A nanobody against dynein light chain roadblock

A methionine projects from a helix of dynein light chain roadblock, from Rhabditida, offering a flexible, oily side chain to any partner. Nearby are strands rich in hydrophobic residues and loops bearing polar and charged ones. This is the site our 121-residue nanobody is designed to cover.

The target sequence: MDVEETVKRMQSQKGVTGVVIMDSLGRAIRSTLNDEETVKHTSLLRQLCDKAKSVTKELDSSNDVHFLRLKTSKNEIMVAPDRDYMVVVIYDKSS

The starting nanobody: QWQLVESGGGLVQAGGSLRLSCTASGFTISDYAMAWYRQTAGNEREWVAFIDTDGSATYAKSVKGRFTISRDNAKNTVYLQMNSLKPEDTAVYYCATGPQFILLLGRGEYWGQGTPVTVSS

Predicted structure:
């Protein structure tokens, strides 16, 4: 994965307010968020994604998670595991 | 059932041009982002270009300025105009659709069969 190219590509989308790429241990490799927000996002979303993968495997061991979409009252958070990485993109509510 | 069919590939000399087409059936492309990818033997598919529902387009660095993606919603078709072709553009070209986030990660949910392009020196 070309991390810098991936971040630039994600940021080119309308309504993007944040991009985080993290490793399998939850360490941020690249983030457009400040340090405090980066740590909150990586720790919480890593745990959420790990649980989603576990649930998926327990339901069907031949299956896996492609991505998670969290639509909230204020925004949308997309999380995609990609082999040894996890990509997070945060979208503004209306765009 | 959703289908995507690519066409327009072929053999062309370096410096030449081709226009690829991707026609959708089973759904209306006006509601979906679309993307082109390419793949050489033994390698993963590489994102080439993306076009959103509003017609805004983004390109991989290696093709920017030479390739143009466009959509014709009335014909349910997406195009890739490839100009100034180089031998390194030789690949099988695929179109795809899916959520915008996923397309930009290089992963589509629905794919065509691909159309081969060979650029000779």
């Amino acid at each position: 994965m070309d991390v810098e190219e991936t971040v630039k590509r994600m940021q080119s989308q309308k309504g993007v307010t944040g991009v985080v790429i993290m490793d399998s241990l939850g360490r941020a490799i690249r983030s457009t968020l400040n340090d405090e927000e980066t740590v909150k996002h990586t720790s919480l979303l890593r745990q959420l994604c790990d649980k989603a993968k576990s649930v998926t495997k327990e339901l069907d061991s031949s299956n896996d998670v492609h991505f998670l979409r969290l639509k909230t009252s204020k925004n949308e958070i997309m999380v995609a595991p990609d082999r040894d990485y996890m990509v997070v993109v945060i979208y503004d509510k209306s765009s | 059932q959703w289908q995507l069919v690519e066409s327009g590939g072929g053999l062309v000399q370096a410096g030449g041009s081709l226009r690829l087409s991707c026609t959708a059936s089973g759904f209306t492309i006006s509601d979906y982002a679309m993307a082109w990818y390419r793949q050489t033997a033994g390698n993963e598919r590489e994102w080439v270009a993306f076009i959103d529902t509003d017609g805004s387009a983004t390109y991989a660095k290696s093709v920017k300025g030479r390739f143009t993606i466009s959509r014709d919603n009335a014909k349910n078709t997406v195009y890739l105009q490839m100009n100034s072709l180089k031998p390194e553009d030789t690949a099988v070209y695929y179109c795809a659709t899916g959520p915008q986030f996923i397309l930009l990660l290089g992963r589509g949910e629905y794919w065509g069969q691909g159309t081969p392009v060979t650029v000779s020196s």

Numbering runs sequentially along each chain, without an antibody scheme, which makes that methionine the target's Met10. Every structure and effect on binding here comes from computation, and none from experiment. Each mutant is built from and compared with the best design so far, the incumbent. All mutations are in the binder, with positions 50 to 58 in its CDR2 loop and 99 to 109 in CDR3.

We begin with glutamine in place of Asp54, which forms a salt bridge with target Lys14, and valine in place of Leu105, which rests on target Met10 and Val87. The predicted effect on binding is unfavorable. No reliable pose emerges, so the lost charge and the shorter side chain are both suspects.

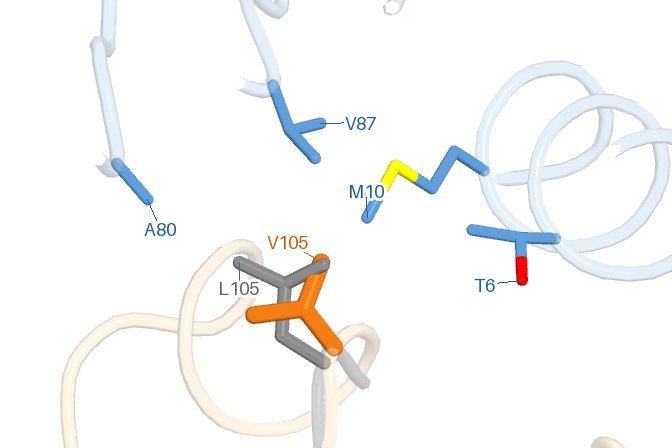
Valine (orange) in place of Leu105 (gray), with target Thr6, Met10, Ala80 and Val87 in blue. Each close-up shows one of several predicted models, with close polar atoms joined by dashes; the description keeps to bonds found in a majority of the models.

Next come tyrosine in place of Leu105 and glutamate in place of Leu104, which lies against target Arg9, Met10 and Gln13 and hydrogen-bonds to Arg9 through its backbone. The modelled grip loosens greatly. The geometry is uncertain, but a charge and a bulky ring may both be poor neighbors for a methionine.

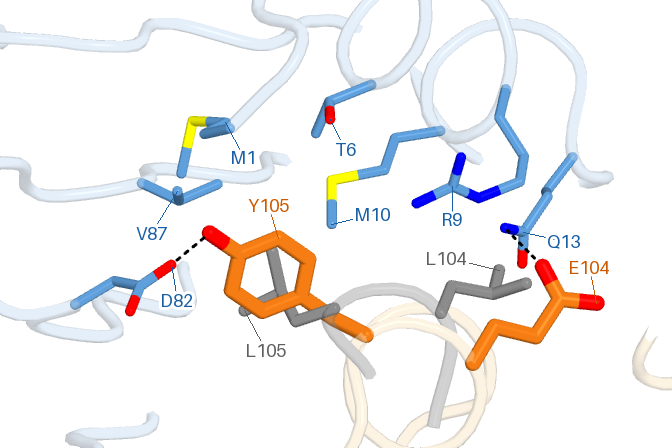
Tyrosine in place of Leu105 and glutamate in place of Leu104, with target Arg9, Met10 and Val87.

Now leucine stands in place of both Phe101 and Ile102. The phenylalanine nestles among target Met10, Met78, Val79, Ala80, Val87 and Val89, while the isoleucine touches target Phe67. This mutant is expected to bind more tightly and becomes the incumbent. Leu101 keeps most of that pocket, trading target Val87 for Phe67, and Leu102 stays on Phe67. Elsewhere, binder Phe50 and Thr58 take over target Gln13 from binder Gln100, and binder Arg107 gains a salt bridge to target Asp82. The loop may seat better, though neither leucine can be credited alone.

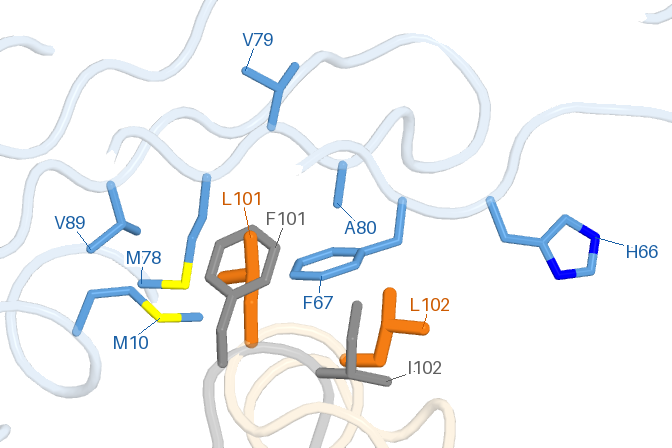
Leucines in place of Phe101 and Ile102, with target Met10, Phe67, Met78 and Val89.

Asparagine in place of the pocket residue Leu101 is paired with glutamate in place of Ser56, which only grazes target Lys14. Predicted affinity turns out far lower. There is no dependable structure to inspect, but burying an amide among nonpolar groups probably costs it hydrogen bonds to water.

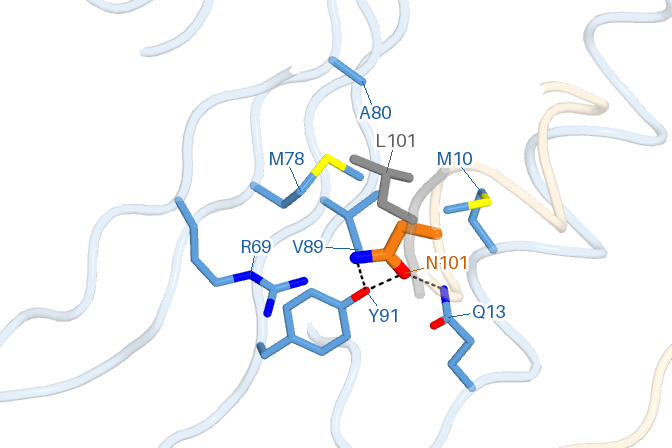
Asparagine in place of Leu101, with target Met10, Met78, Ala80 and Val89.

Another mutant has tyrosine in place of Leu101 in the pocket, isoleucine in place of Leu104 against the helix, and aspartate in place of Thr58, which touches target Ser12 and hydrogen-bonds to Gln13. Contact with the target is predicted to weaken sharply. The binder cannot be placed with confidence, and a buried tyrosine hydroxyl is only one possible cause.

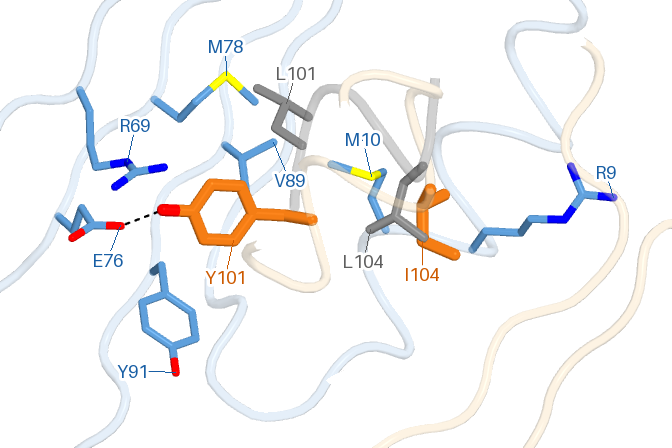
Tyrosine in place of Leu101 and isoleucine in place of Leu104, with target Arg9, Met10 and Met78.

Consider isoleucine in place of Leu101, together with aspartate in place of Ser56, near target Lys14, and serine in place of Pro99, which leans on target Phe67. The computed verdict is destabilizing for binding. Asp56 gains a salt bridge to that lysine and Ile101 meets target Met10, Met78, Val89 and Tyr91, but Ser99 scarcely reaches the target. Losing proline's packing and stiffness may outweigh the new charge pair.

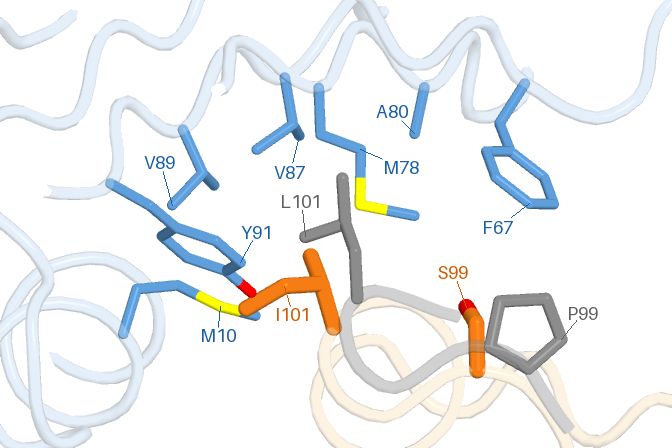
Isoleucine in place of Leu101 and serine in place of Pro99, with target Met10, Phe67 and Met78.

Now take isoleucine in place of Leu101 alone, between the target's helix and strands. The computed call is favorable, and this becomes the incumbent. Ile101 retains target Phe67, Met78, Val79, Ala80 and Val89 but leaves Met10, so the contacts do not explain the gain. The result does suggest that the previous setback involves the companion mutations.

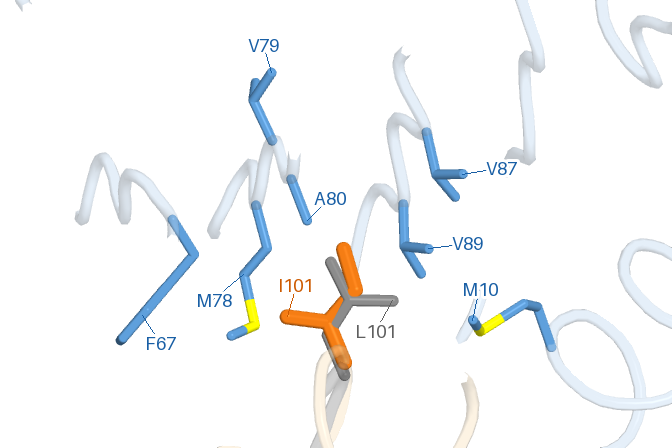
Isoleucine in place of Leu101, with target Phe67, Met78, Val79, Ala80 and Val89.

Valine goes in place of Phe50, which touches target Gln13, and methionine in place of Leu105, now against target Met10, Asp82 and Val87. The predicted grip is much looser. Met105 still finds target Met10 and Val87, plus Ala80, but Val50 makes no lasting contact. Binder Pro99 also leaves target Phe67, and binder Arg107 loses its salt bridge, suggesting a disturbance that spreads along the loop.

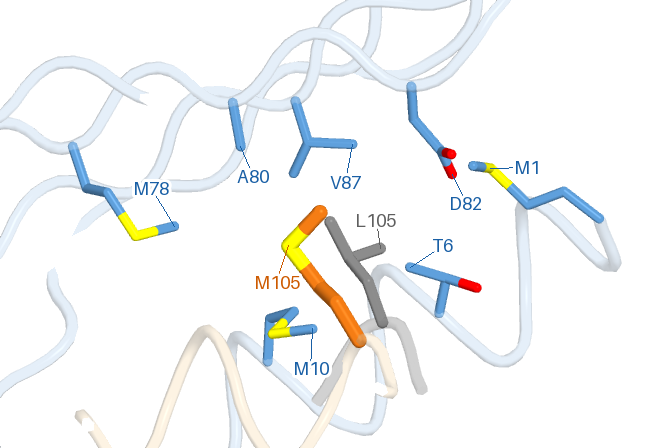
Methionine in place of Leu105, with target Met10, Ala80, Asp82 and Val87.

Asparagine in place of Leu105, on that same patch, comes with no other mutation. The binder is expected to bind far less tightly. Although the pose is unresolved, the loss belongs to this position. Since asparagine branches much as leucine does, its polarity is the likely problem.

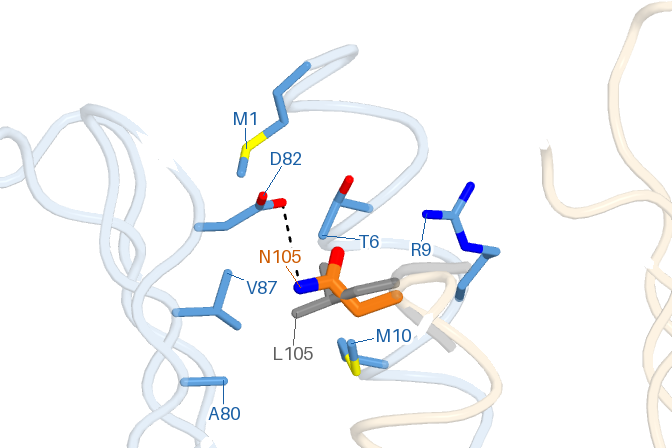
Asparagine in place of Leu105, with target Met10, Asp82 and Val87.

The next mutant combines proline in place of Leu105, threonine in place of Ser56 near target Lys14, and isoleucine in place of Gln100, which touches and hydrogen-bonds to target Tyr91. Computed affinity is much lower. No trustworthy arrangement is found; proline may bend the loop while removing leucine's reach.

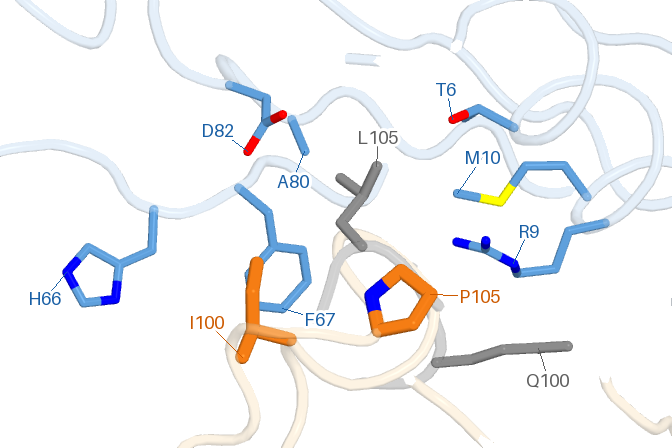
Proline in place of Leu105 and isoleucine in place of Gln100, overlaid on the incumbent's pose, with target Met10, Phe67 and Asp82.

Aspartate in place of Pro99, on target Phe67, accompanies isoleucine in place of Leu104, on the target's helix. Binding should weaken, according to the prediction. Asp99 forms a salt bridge with target Arg69 and touches Met78 instead of Phe67. Ile104 keeps its neighbors but loses the backbone hydrogen bond to target Arg9, and binder Thr58 lets go of target Gln13. Again, a new charge pair seems unable to repay other losses.

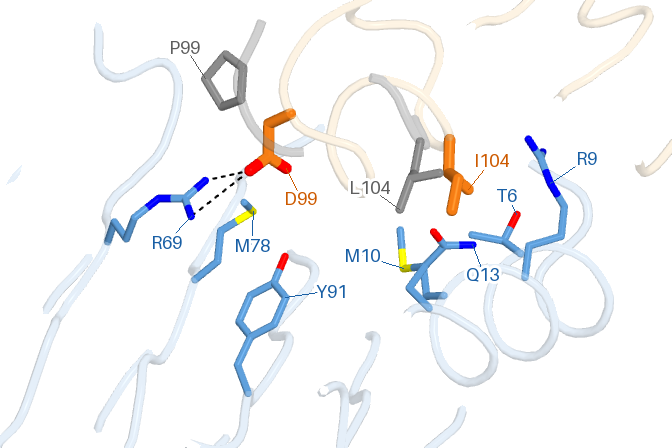
Isoleucine in place of Leu104 and aspartate in place of Pro99, with target Arg9, Met10, Arg69 and Met78.

Glutamines go in place of Phe50, beside target Gln13, and Ile101, in the pocket, with histidine in place of Leu105, beside target Met10. The modelled verdict is strongly destabilizing. With no credible pose, we can only infer that polar groups suit this oily surface poorly.

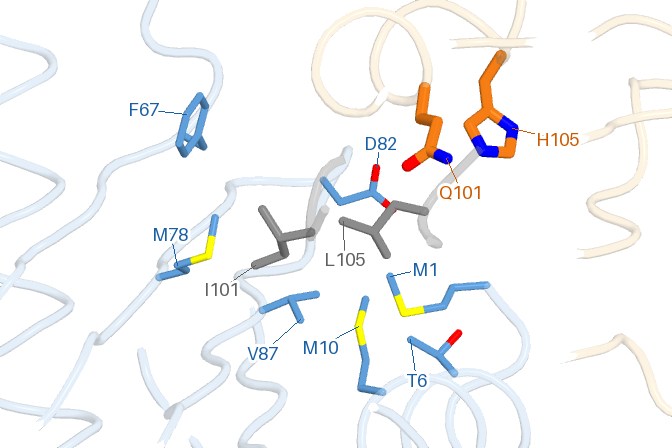
Glutamine in place of Ile101 and histidine in place of Leu105, overlaid on the incumbent's pose, with target Met10, Met78 and Val87.

Next are aspartate in place of Thr58, lysine in place of Gln100 and phenylalanine in place of Ile101. The old residues engage the target's Ser12 and Gln13, its Tyr91 and its pocket, respectively. The predicted effect is about neutral, so the incumbent stays. Asp58 and Lys100 merely brush the target, but Phe101 spreads across target Met10, Gln13, Val16, Met78, Val89 and Tyr91, and binder Glu44 pairs with target Arg83. Gains and losses plausibly cancel.

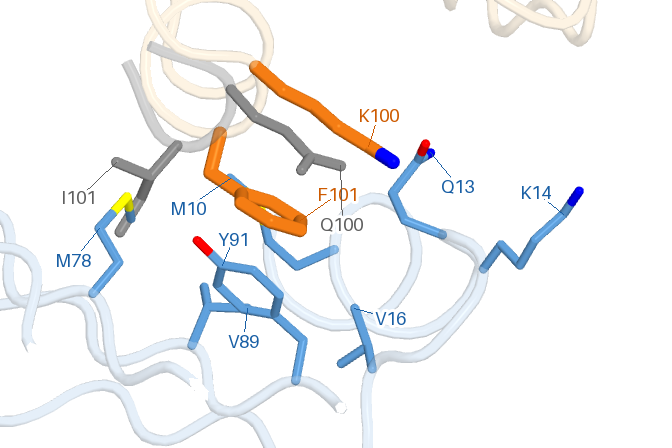
Phenylalanine in place of Ile101 and lysine in place of Gln100, with target Met10, Gln13, Val16 and Tyr91.

Phenylalanine in place of Gln100, on target Tyr91, joins proline in place of the pocket's Ile101 and aspartate in place of Glu109, which skims target His66. The modelled grip is kept much as it was, and so is the incumbent. Phe100 covers target Gln13, Val16, Met78, Val89 and Tyr91, while Pro101 meets target Met10, Phe67, Met78 and Val89. Asp109 has no steady partner. The ring may make up for its smaller nonpolar neighbor.

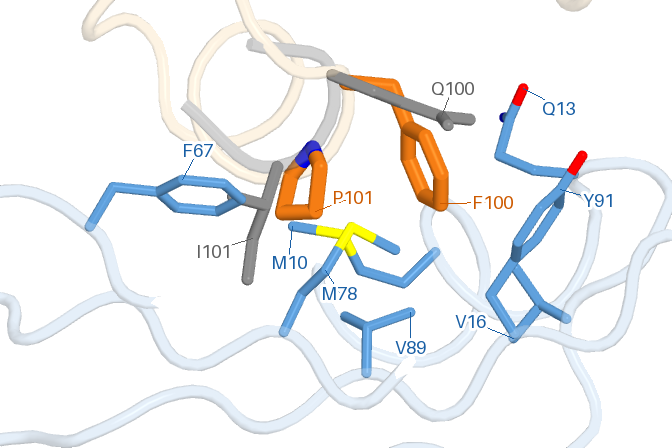
Proline in place of Ile101 and phenylalanine in place of Gln100, with target Val16, Met78, Val89 and Tyr91.

Histidine in place of Thr58, on target Ser12 and Gln13, comes with lysine in place of Arg107, which bonds to target Asp82 and the backbone of Pro81. This mutant is expected to bind much less tightly. Lys107 preserves both interactions, whereas His58 hardly touches the target and binder Phe50 leaves target Gln13. Weaker CDR2 contact may contribute, but does not clearly explain so large a drop.

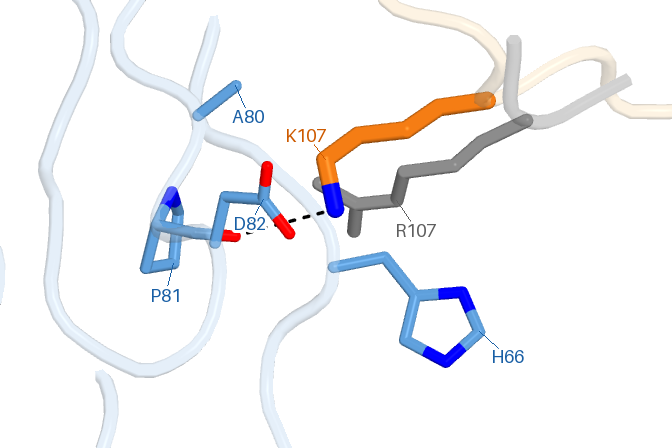
Lysine in place of Arg107, with target His66, Pro81 and Asp82.

Tyrosine goes in place of Gln100, the partner of target Tyr91, and serine in place of Leu104, against the helix. Predicted affinity turns out lower. Tyr100 hydrogen-bonds to the backbone of target Met10 and lies against Gln13, Val16 and Tyr91. Ser104 keeps its backbone bond but packs against only target Met10, and binder Asp54 loses its salt bridge. Serine is probably too small to cover the helix.

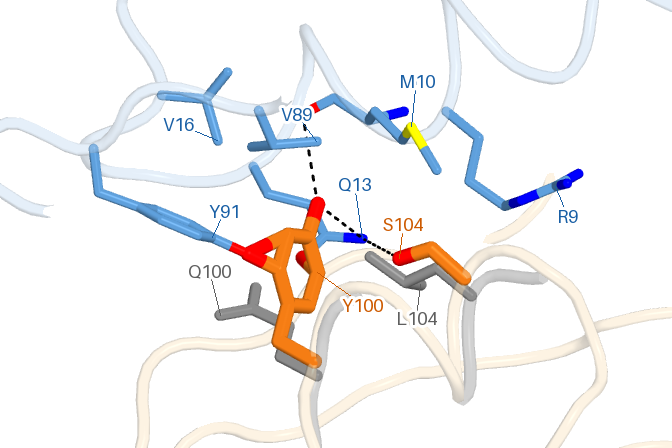
Tyrosine in place of Gln100 and serine in place of Leu104, with target Arg9, Met10, Gln13 and Tyr91.

Now glutamine stands in place of Ser56, near target Lys14, and asparagines in place of Thr58 and Gln100, which hydrogen-bond to target Gln13 and Tyr91, respectively. Contact with the target is predicted to strengthen, and all three mutations are kept. Gln56 lies along target Lys14, Asn58 hydrogen-bonds to the side chain and backbone of target Ser12, and Asn100 bonds to target Gln13. Binder Ile101 exchanges target Phe67 for Met10, and binder Phe50 leaves target Gln13. Neutral amides seem to suit this polar rim, though their contributions cannot be separated.

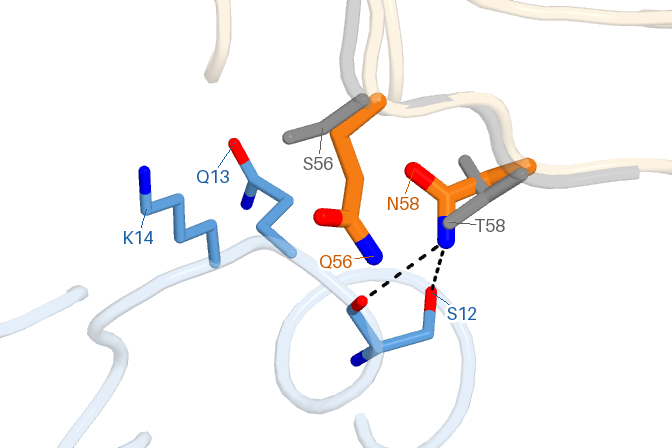
Asparagine in place of Thr58 and glutamine in place of Ser56, with target Ser12, Gln13 and Lys14.

That mutant is the best design overall, differing from the start by Gln56, Asn58, Asn100, Ile101 and Leu102. It is predicted to bind far better than the start, with moderate confidence in the modelled interface.

Its sequence: QWQLVESGGGLVQAGGSLRLSCTASGFTISDYAMAWYRQTAGNEREWVAFIDTDGQANYAKSVKGRFTISRDNAKNTVYLQMNSLKPEDTAVYYCATGPNILLLLGRGEYWGQGTPVTVSS

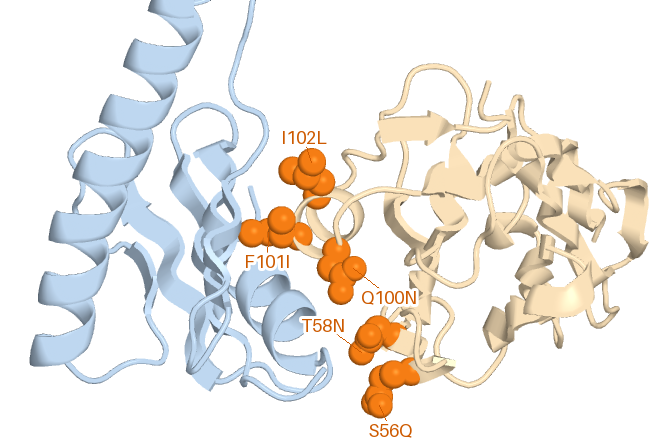
The final complex, with the target pale blue, the binder pale orange and the side chains that differ from the start as orange spheres.

The predictions favor a nonpolar CDR3 core over target Met10 and the neighboring strands. At binder position 101, isoleucine beats leucine, while phenylalanine and proline are tolerated in certain combinations. Leucine is preferred at 104 and 105: every mutant replacing either fares worse, though only asparagine at 105 is tested alone. Binder Pro99 and Leu102 cover target Phe67.

Around that core, the predictions favor binder Asp54 opposite target Lys14, binder Arg107 opposite target Asp82, and neutral amides at binder positions 56, 58 and 100. They argue against polar or charged side chains at 101, 104 and 105, and against giving up hydrophobic packing for an extra salt bridge.